# Shaping a nanobody against a TetR-family helical domain

An arginine stands out at this binding site, a positive charge on helices otherwise rich in acidic and hydrophobic side chains. The site belongs to the TetR family transcriptional regulator C-terminal domain-containing protein of Laribacter hongkongensis, and the binder is a nanobody. All structures and binding effects described here come from computation, and none has been measured.

Target sequence: MQALVDNIRQGVQENLAPDHSALQLEMLAEAARNPKVAELLRDADTAARQRLHDLLVSPRTSLTPEQASDLHGALDTLCTLFNGLLIRAVLHPQLDREALVRSIQRAVLGILAPLEGLFQPA

Starting nanobody: DVQLVESGGGVVQPGGSLRLSCVASGYTASIIAVGWYRQAPGKEREKVAHILISGRTYYADSAKGRFTISRDESKNTVYLQMNSLRPEDTAAYYCRAFLFGLFPSYWGQGTLVTVSS

Computed backbone of the complex, before any changes:
């Protein structure tokens, strides 16, 4: 949990940076038209999602099928929020970054709160 | 965590060539792009070129026609071939890996390029 919280500020600020957001959007647009690029980007997304999992859950934790499904849904929701930042950055380069960081951190904690019993303490 | 190590910098005369290398290690699976940046003394760091995992490239106007970025996926290595070097190319050169998703980008420690007569 704490490792994810520590990454949120930096991750939000990176995804809001014009150079970084434009580069990711370019890749996504290419992926929509080119199956080979889509496969490459899917592999990168899978790796990013696995890193989120590893930040939250000890390798020793055994998950029931229902717990695993709920965790996967939560992680996909987090990825959805962060992908949305790319669009916000392009459309609104002057948005209040600090307010957005606080709101995203609150949303992340709310999404993960029902699953906290699964998380490694830090 | 991703570690990036640049090499290939040095001192060359105007008109000379250098090939910079950036070797990535650690958690490299999320990398979607690698860029080369430079910072001359007293100036802001600027992008020189980048390469996407798709193979698409970008060059700043100052580099276009003289520099070539390329990637060797089997070695997790990205190169910057710099030809027709000029004194104004003198700078510290840094590579930067862009990761997909919420994760930050990562920087190398830099390699010095000096172009002097």
């Amino acid at each position: 949990m704490q490792a994810l919280v520590d990454n949120i500020r930096q991750g939000v600020q990176e995804n809001l940076a014009p150079d970084h957001s434009a580069l990711q959007l370019e890749m996504l647009a290419e992926a929509a038209r080119n199956p080979k690029v889509a496969e490459l980007l899917r592999d990168a997304d899978t790796a990013a999602r696995q890193r989120l999992h590893d930040l939250l859950v000890s390798p020793r934790t055994s998950l029931t099928p229902e717990q695993a499904s709920d965790l996967h849904g939560a992680l996909d929701t987090l990825c959805t929020l962060f992908n949305g930042l790319l669009i916000r950055a392009v459309l609104h380069p002057q948005l209040d970054r600090e307010a957005l960081v606080r709101s995203i951190q609150r949303a992340v904690l709310g999404i993960l709160a029902p699953l906290e019993g699964l998380f490694q303490p830090a | 965590d991703v570690q990036l190590v640049e090499s290939g910098g040095g001192v060359v005369q105007p008109g000379g060539s250098l090939r910079l290398s950036c070797v990535a290690s650690g958690y490299t699976a999320s990398i979607i792009a690698v860029g080369w940046y430079r910072q001359a003394p007293g100036k802001e760091r600027e992008k020189v070129a980048h390469i996407l995992i798709s193979g698409r490239t970008y060059y700043a106007d100052s580099a276009k026609g003289r520099f070539t970025i390329s990637r060797d996926e089997s070695k997790n290595t990205v190169y910057l071939q710099m030809n027709s070097l000029r004194p104004e190319d003198t700078a510290a050169y840094y590579c930067r890996a862009f990761l997909f998703g919420l994760f930050p980008s990562y920087w190398g420690q830099g390699t010095l390029v000096t172009v002097s007569s």

Residues are numbered sequentially along each chain, without an antibody numbering scheme. Each step alters the working design, the best so far, and every substitution is in the binder.

## The loops along the helical face

What does L52M do, replacing a branched leucine in CDR2 with a flexible methionine?

Result: Predicted affinity is higher, and M52 joins the working design. Like the leucine, it rests against target L23, E26 and M27, while binder F98 and F100 pick up contacts with target D19 and Q24. The unbranched chain may let the loops settle more comfortably.

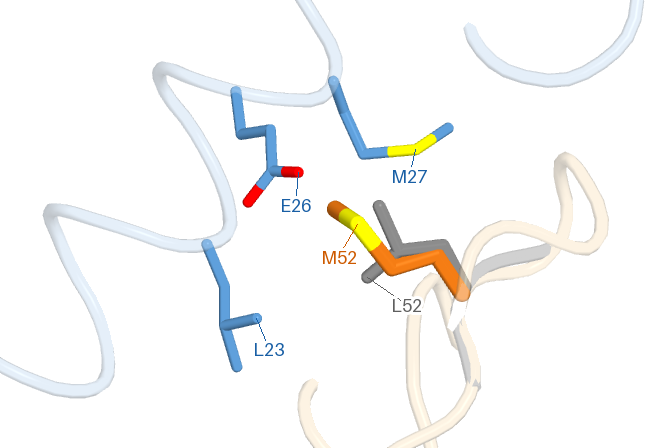
L52M beside target L23, E26 and M27, with the old side chain gray, the new one orange and target residues blue. Here and below, any dashes link polar atoms that lie close in one sampled model; some don't hold up in repeat predictions, and the text doesn't count them.

How does CDR1 respond to Y27E+I32S, two polar replacements?

Result: This variant is expected to be a much weaker binder and is set aside. Binder E27 forms a salt bridge with target R51, where the tyrosine packed, and S32 trades packing on target Q24 for a hydrogen bond to it. Binder I53 and F98 lose touch with target M27 and H20. The new polar bonds apparently cannot repay the lost hydrophobic bulk, though either substitution could be responsible.

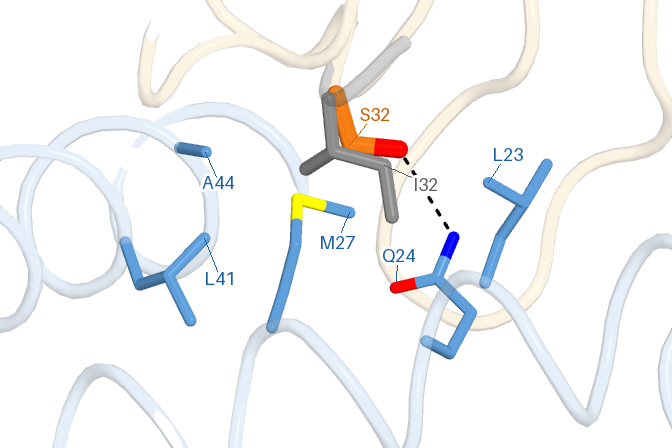
I32S with target L23, Q24 and M27.

Does moving a branch point matter, as in L102I in CDR3?

Result: Predicted binding is essentially unchanged, so the leucine stays. Isoleucine keeps the contact with target F82 but gives up target L52, and binder S105 adds a backbone hydrogen bond to target E14. Either isomer seems to suit this hydrophobic spot.

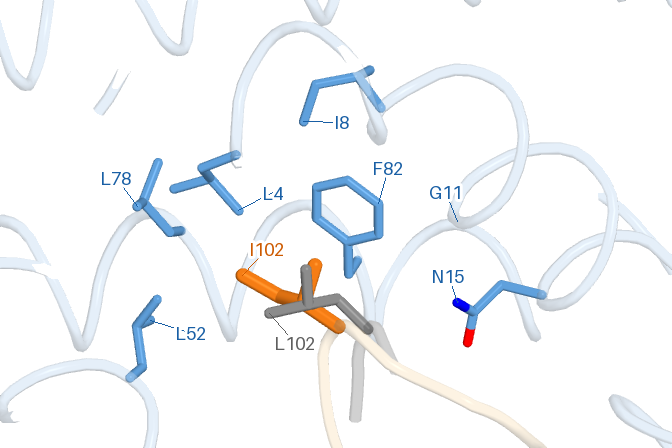
L102I near target L52 and F82.

What follows from I32P+I53V, shortening isoleucines in CDR1 and CDR2?

Result: The pair is computed to be unfavorable and is dropped. Binder residue 32 shifts from target Q24 to M27, while V53 retains target L40 but no longer reaches M27. Binder Y27 and S30 also lose their packing on target R51 and A48. Proline may distort CDR1, or valine may be too short; this step cannot separate the two.

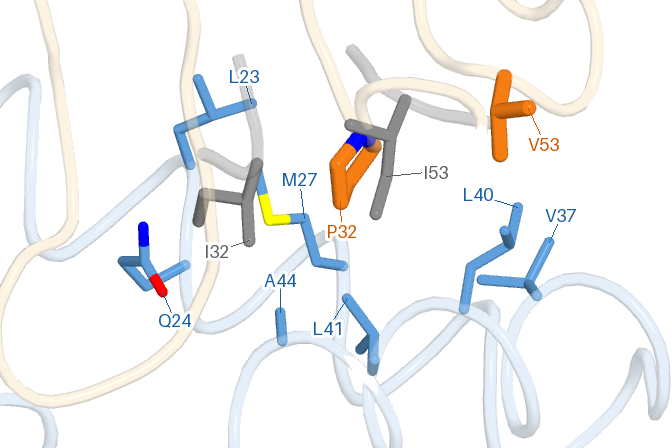
I32P+I53V among target Q24, M27 and L40.

What happens with Y27L+F98L, which turns rings in CDR1 and CDR3 into leucines?

Result: Predicted affinity is lower, and both rings stay. Binder L27 still meets target R51, and L98 still meets target H20 and L23. However, the contact from 98 to target D19 goes, as does the backbone hydrogen bond from binder L99 to target Q24. A broad ring probably fits better at one or both positions.

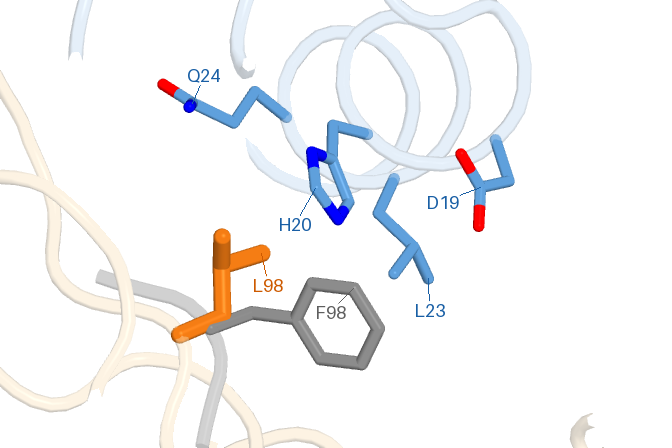
F98L beside target D19, H20 and L23.

What is the effect of S54G, removing a small CDR2 side chain?

Result: The substitution is predicted to be tolerated, without a gain, so serine remains. Its hydrogen bond to target E30 disappears, and glycine only grazes target V37 and L40. That bond may be worth little because water can satisfy the same groups.

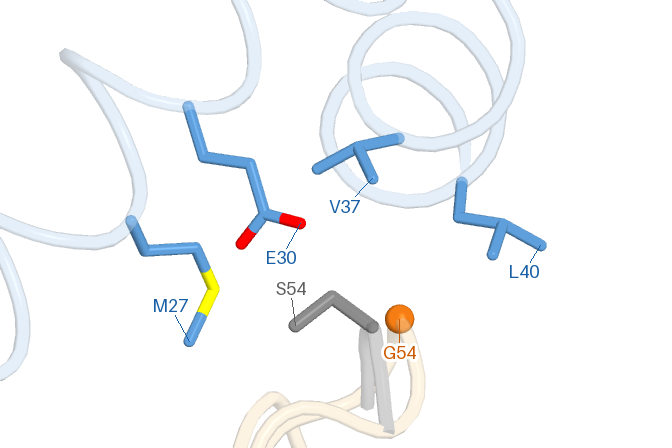
S54G near target E30, V37 and L40.

## CDR1, CDR3 and the neighborhood of target D45

What comes of S30M+L102I, pairing a longer CDR1 side chain with the CDR3 isoleucine?

Result: Predicted binding is improved, and both substitutions are carried forward. Binder M30 keeps the serine's contacts with target A47 and A48 and extends to R51, which now also hydrogen-bonds to binder Y27. I102 lies against target I8 and F82, where leucine met L52 and F82. Since L102I alone makes little difference, the gain plausibly involves M30, alone or through the combination.

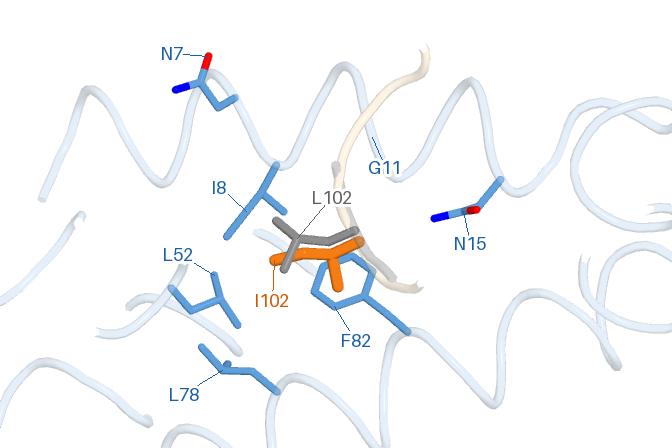
L102I with target I8, L52 and F82.

How does F100R fare, putting a charge in place of a CDR3 ring?

Result: The variant is expected to be a stronger binder and becomes the working design. Phenylalanine packed against target L28, L41 and D45. Arginine lays its chain along target A44 and D45, forms a salt bridge with D45, and hydrogen-bonds to target Q24 and N83. This partly hydrophobic pocket contains polar groups that a plain ring cannot satisfy, which likely explains the gain.

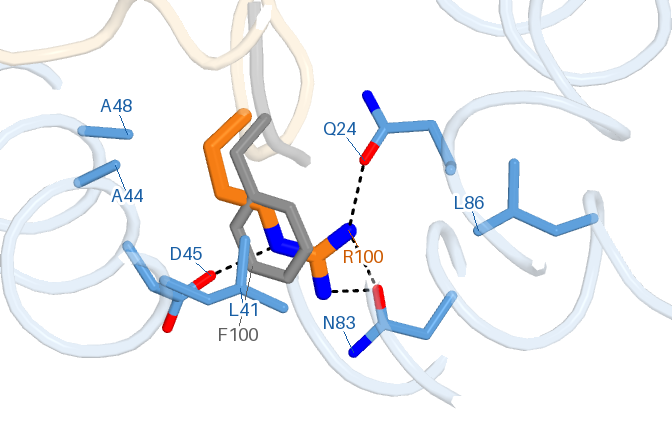
F100R among target Q24, A44, D45 and N83.

What about R100I+I102T, making one CDR3 position nonpolar and another more polar?

Result: Predicted affinity is far lower, and neither is kept. Binder I100 still touches target A44 and D45, but the salt bridge and hydrogen bonds are gone. T102 holds target F82 and loses target L52, while binder F103 loses target L55. Both substitutions plausibly mismatch their surroundings, and their shares of the cost are unknown.

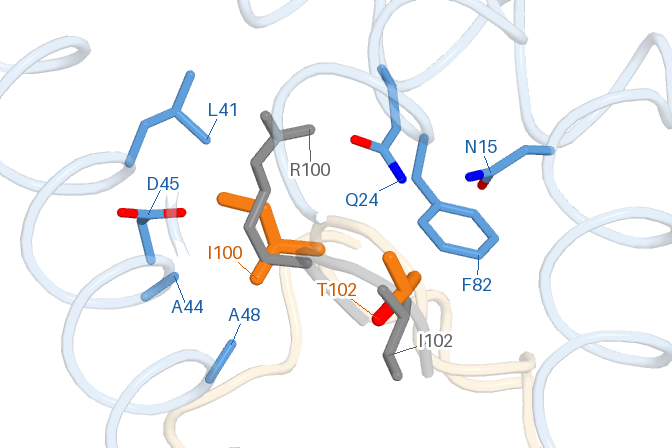
R100I+I102T with target Q24, D45 and F82.

What does M30G do, stripping this CDR1 position to its backbone?

Result: Predicted binding is about the same, and methionine stays. Its packing on target A47, A48 and R51 gives way to faint contact with A44 and A47. Binder Y27 exchanges its hydrogen bond to R51 for bonds to the backbone of target A47 and A48. That rearrangement may compensate, and it warns against crediting the earlier gain simply to methionine's packing.

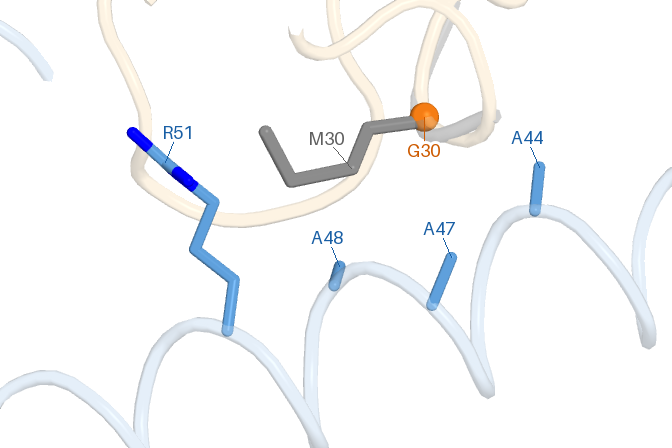
M30G near target A44, A47, A48 and R51.

## Around target L23 and M27

What happens when A33L enlarges a small CDR1 residue?

Result: The effect is computed to be neutral, so alanine is retained. Alanine sits against target L23, whereas leucine merely brushes L23 and M27. Binder I32 gains target M27, but binder M52 and I53 lose target L23 and M27, respectively. The added bulk seems only to redistribute contacts.

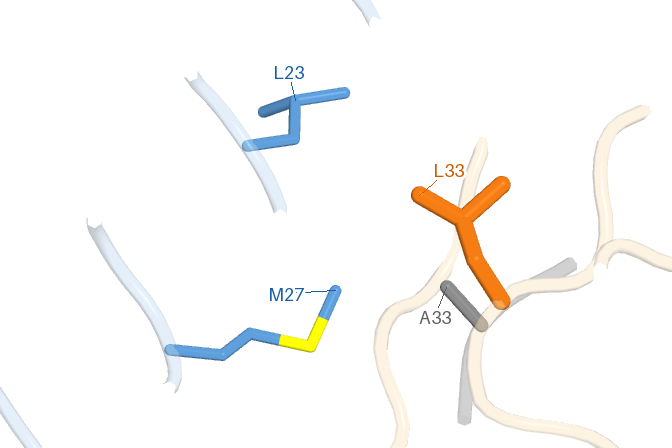
A33L beside target L23 and M27.

How does the interface take I32V+R56Y, spanning CDR1 and CDR2?

Result: Predicted affinity holds roughly level, and the pair is not adopted. Binder residue 32 moves from target L23 and Q24 to M27 and L41. Y56 replaces the arginine's salt bridges to target E26 and E30 with a hydrogen bond to E30, still packing against it. Unless the two effects cancel, those salt bridges appear dispensable.

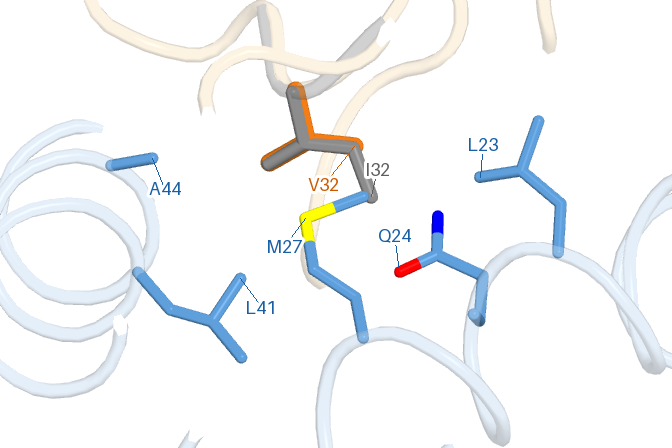
I32V among target L23, Q24, M27 and L41.

## CDR3 and its neighboring loops

What does I53L+I102F bring, with an isomer in CDR2 and a ring in CDR3?

Result: The combination is predicted to be tolerated but no better, and is left behind. Binder L53 keeps target M27 and L40. F102 retains target F82, leaves target L52, reaches target I8, V12, L81, L85 and I104, and makes a backbone hydrogen bond with target G11. Meanwhile, binder Y37 and R96 lose their bonds to target D19, which may offset the deeper packing.

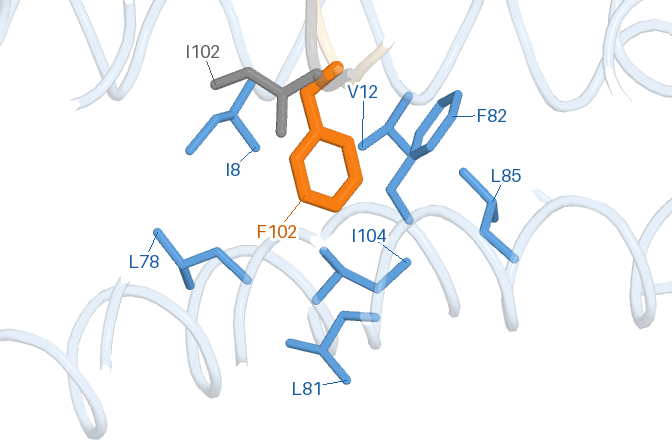
I102F among target I8, V12, L81, F82, L85 and I104.

What does an added hydroxyl do in F98Y?

Result: Predicted binding is unchanged, and phenylalanine stays. Tyrosine preserves the packing on target H20 and L23 and adds a hydrogen bond to target D19. That bond may only repay the cost of taking the hydroxyl out of water.

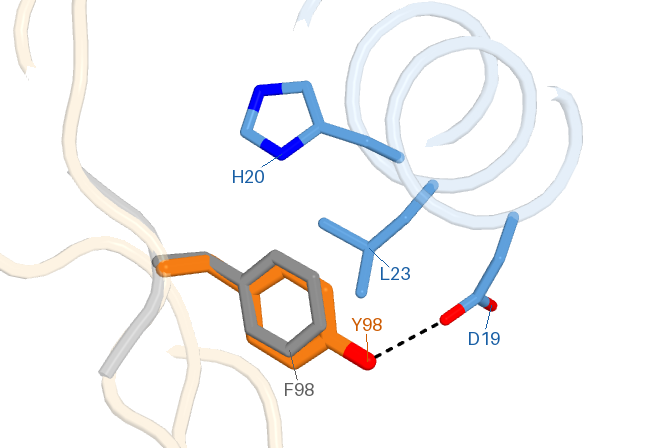
F98Y with target D19, H20 and L23.

How do CDR1 and CDR3 respond to A29R+L99P?

Result: Together they are computed to be neutral and are not carried forward. Binder R29, like the alanine, only skims target A44 and A47, and it nears D43 without forming a salt bridge. P99 keeps the backbone hydrogen bond to target Q24. Neither side chain appears to do much at the interface.

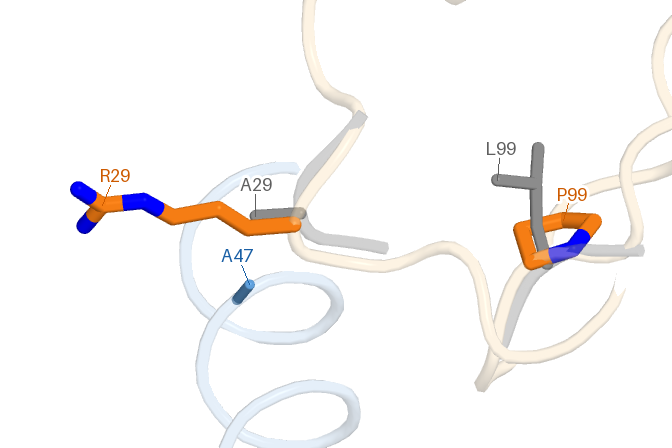
A29R+L99P with target A47.

What is the outcome of F98S+I102D, placing small polar residues in CDR3?

Result: The pair is predicted to be severely damaging and is discarded. Binder S98 has no lasting target contact, leaving the ring's place on target H20 and L23 empty. D102 gives up the packing on target L52 and F82 and only glances off N15, C79 and F82. Lost packing and a charge in hydrophobic surroundings probably both hurt, though neither substitution is tested alone.

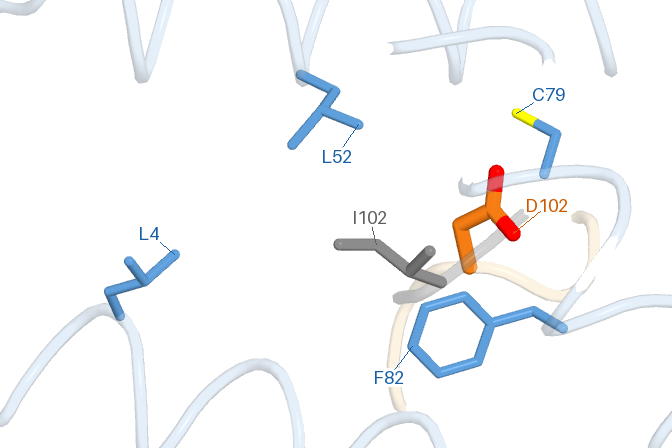
I102D near target L4, L52, C79 and F82.

## What this target wants

The best design carries S30M+L52M+F100R+L102I. It is expected to be a much stronger binder than the starting nanobody, and its interface is modelled with confidence.

Final nanobody: DVQLVESGGGVVQPGGSLRLSCVASGYTAMIIAVGWYRQAPGKEREKVAHIMISGRTYYADSAKGRFTISRDESKNTVYLQMNSLRPEDTAAYYCRAFLRGIFPSYWGQGTLVTVSS

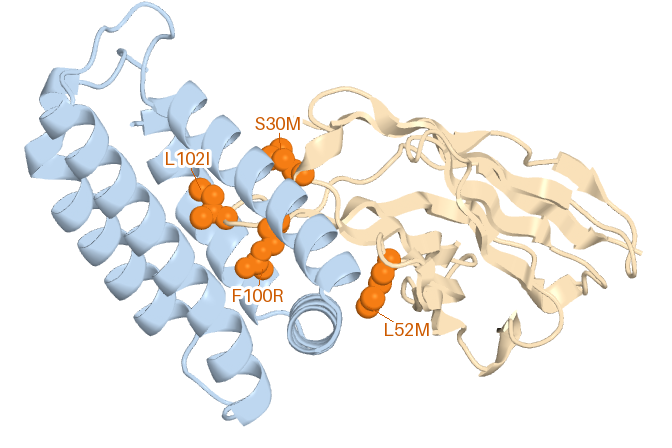
The whole final complex, target pale blue and binder pale orange, with side chains that differ from the start as orange spheres.

The predictions most clearly favor arginine at binder position 100, facing target D45, Q24 and N83, and methionine at 52, against target L23, E26 and M27. They also favor a hydrophobic residue at 102 beside target F82, a ring at 98 over target H20 and L23, tyrosine at 27 against target R51, and isoleucine or a similar side chain at 32 and 53, although the evidence here comes largely from paired substitutions.

Binder D1 and F103 meet target R51, while Y37, R96 and S105 engage target D19 and E14; these contacts persist in the final model, but their worth is untested. Binder positions 29, 30, 33, 54, 56 and 99 accept the alternatives tried on the working design, with 30 the hardest to interpret.

The predictions argue against making 27, 32, 98 or 102 small and polar or acidic, and against giving up the polar reach of R100. They favor preserving hydrophobic packing while satisfying the polar groups around target D45, since an extra hydrogen bond or salt bridge elsewhere does not by itself raise predicted affinity.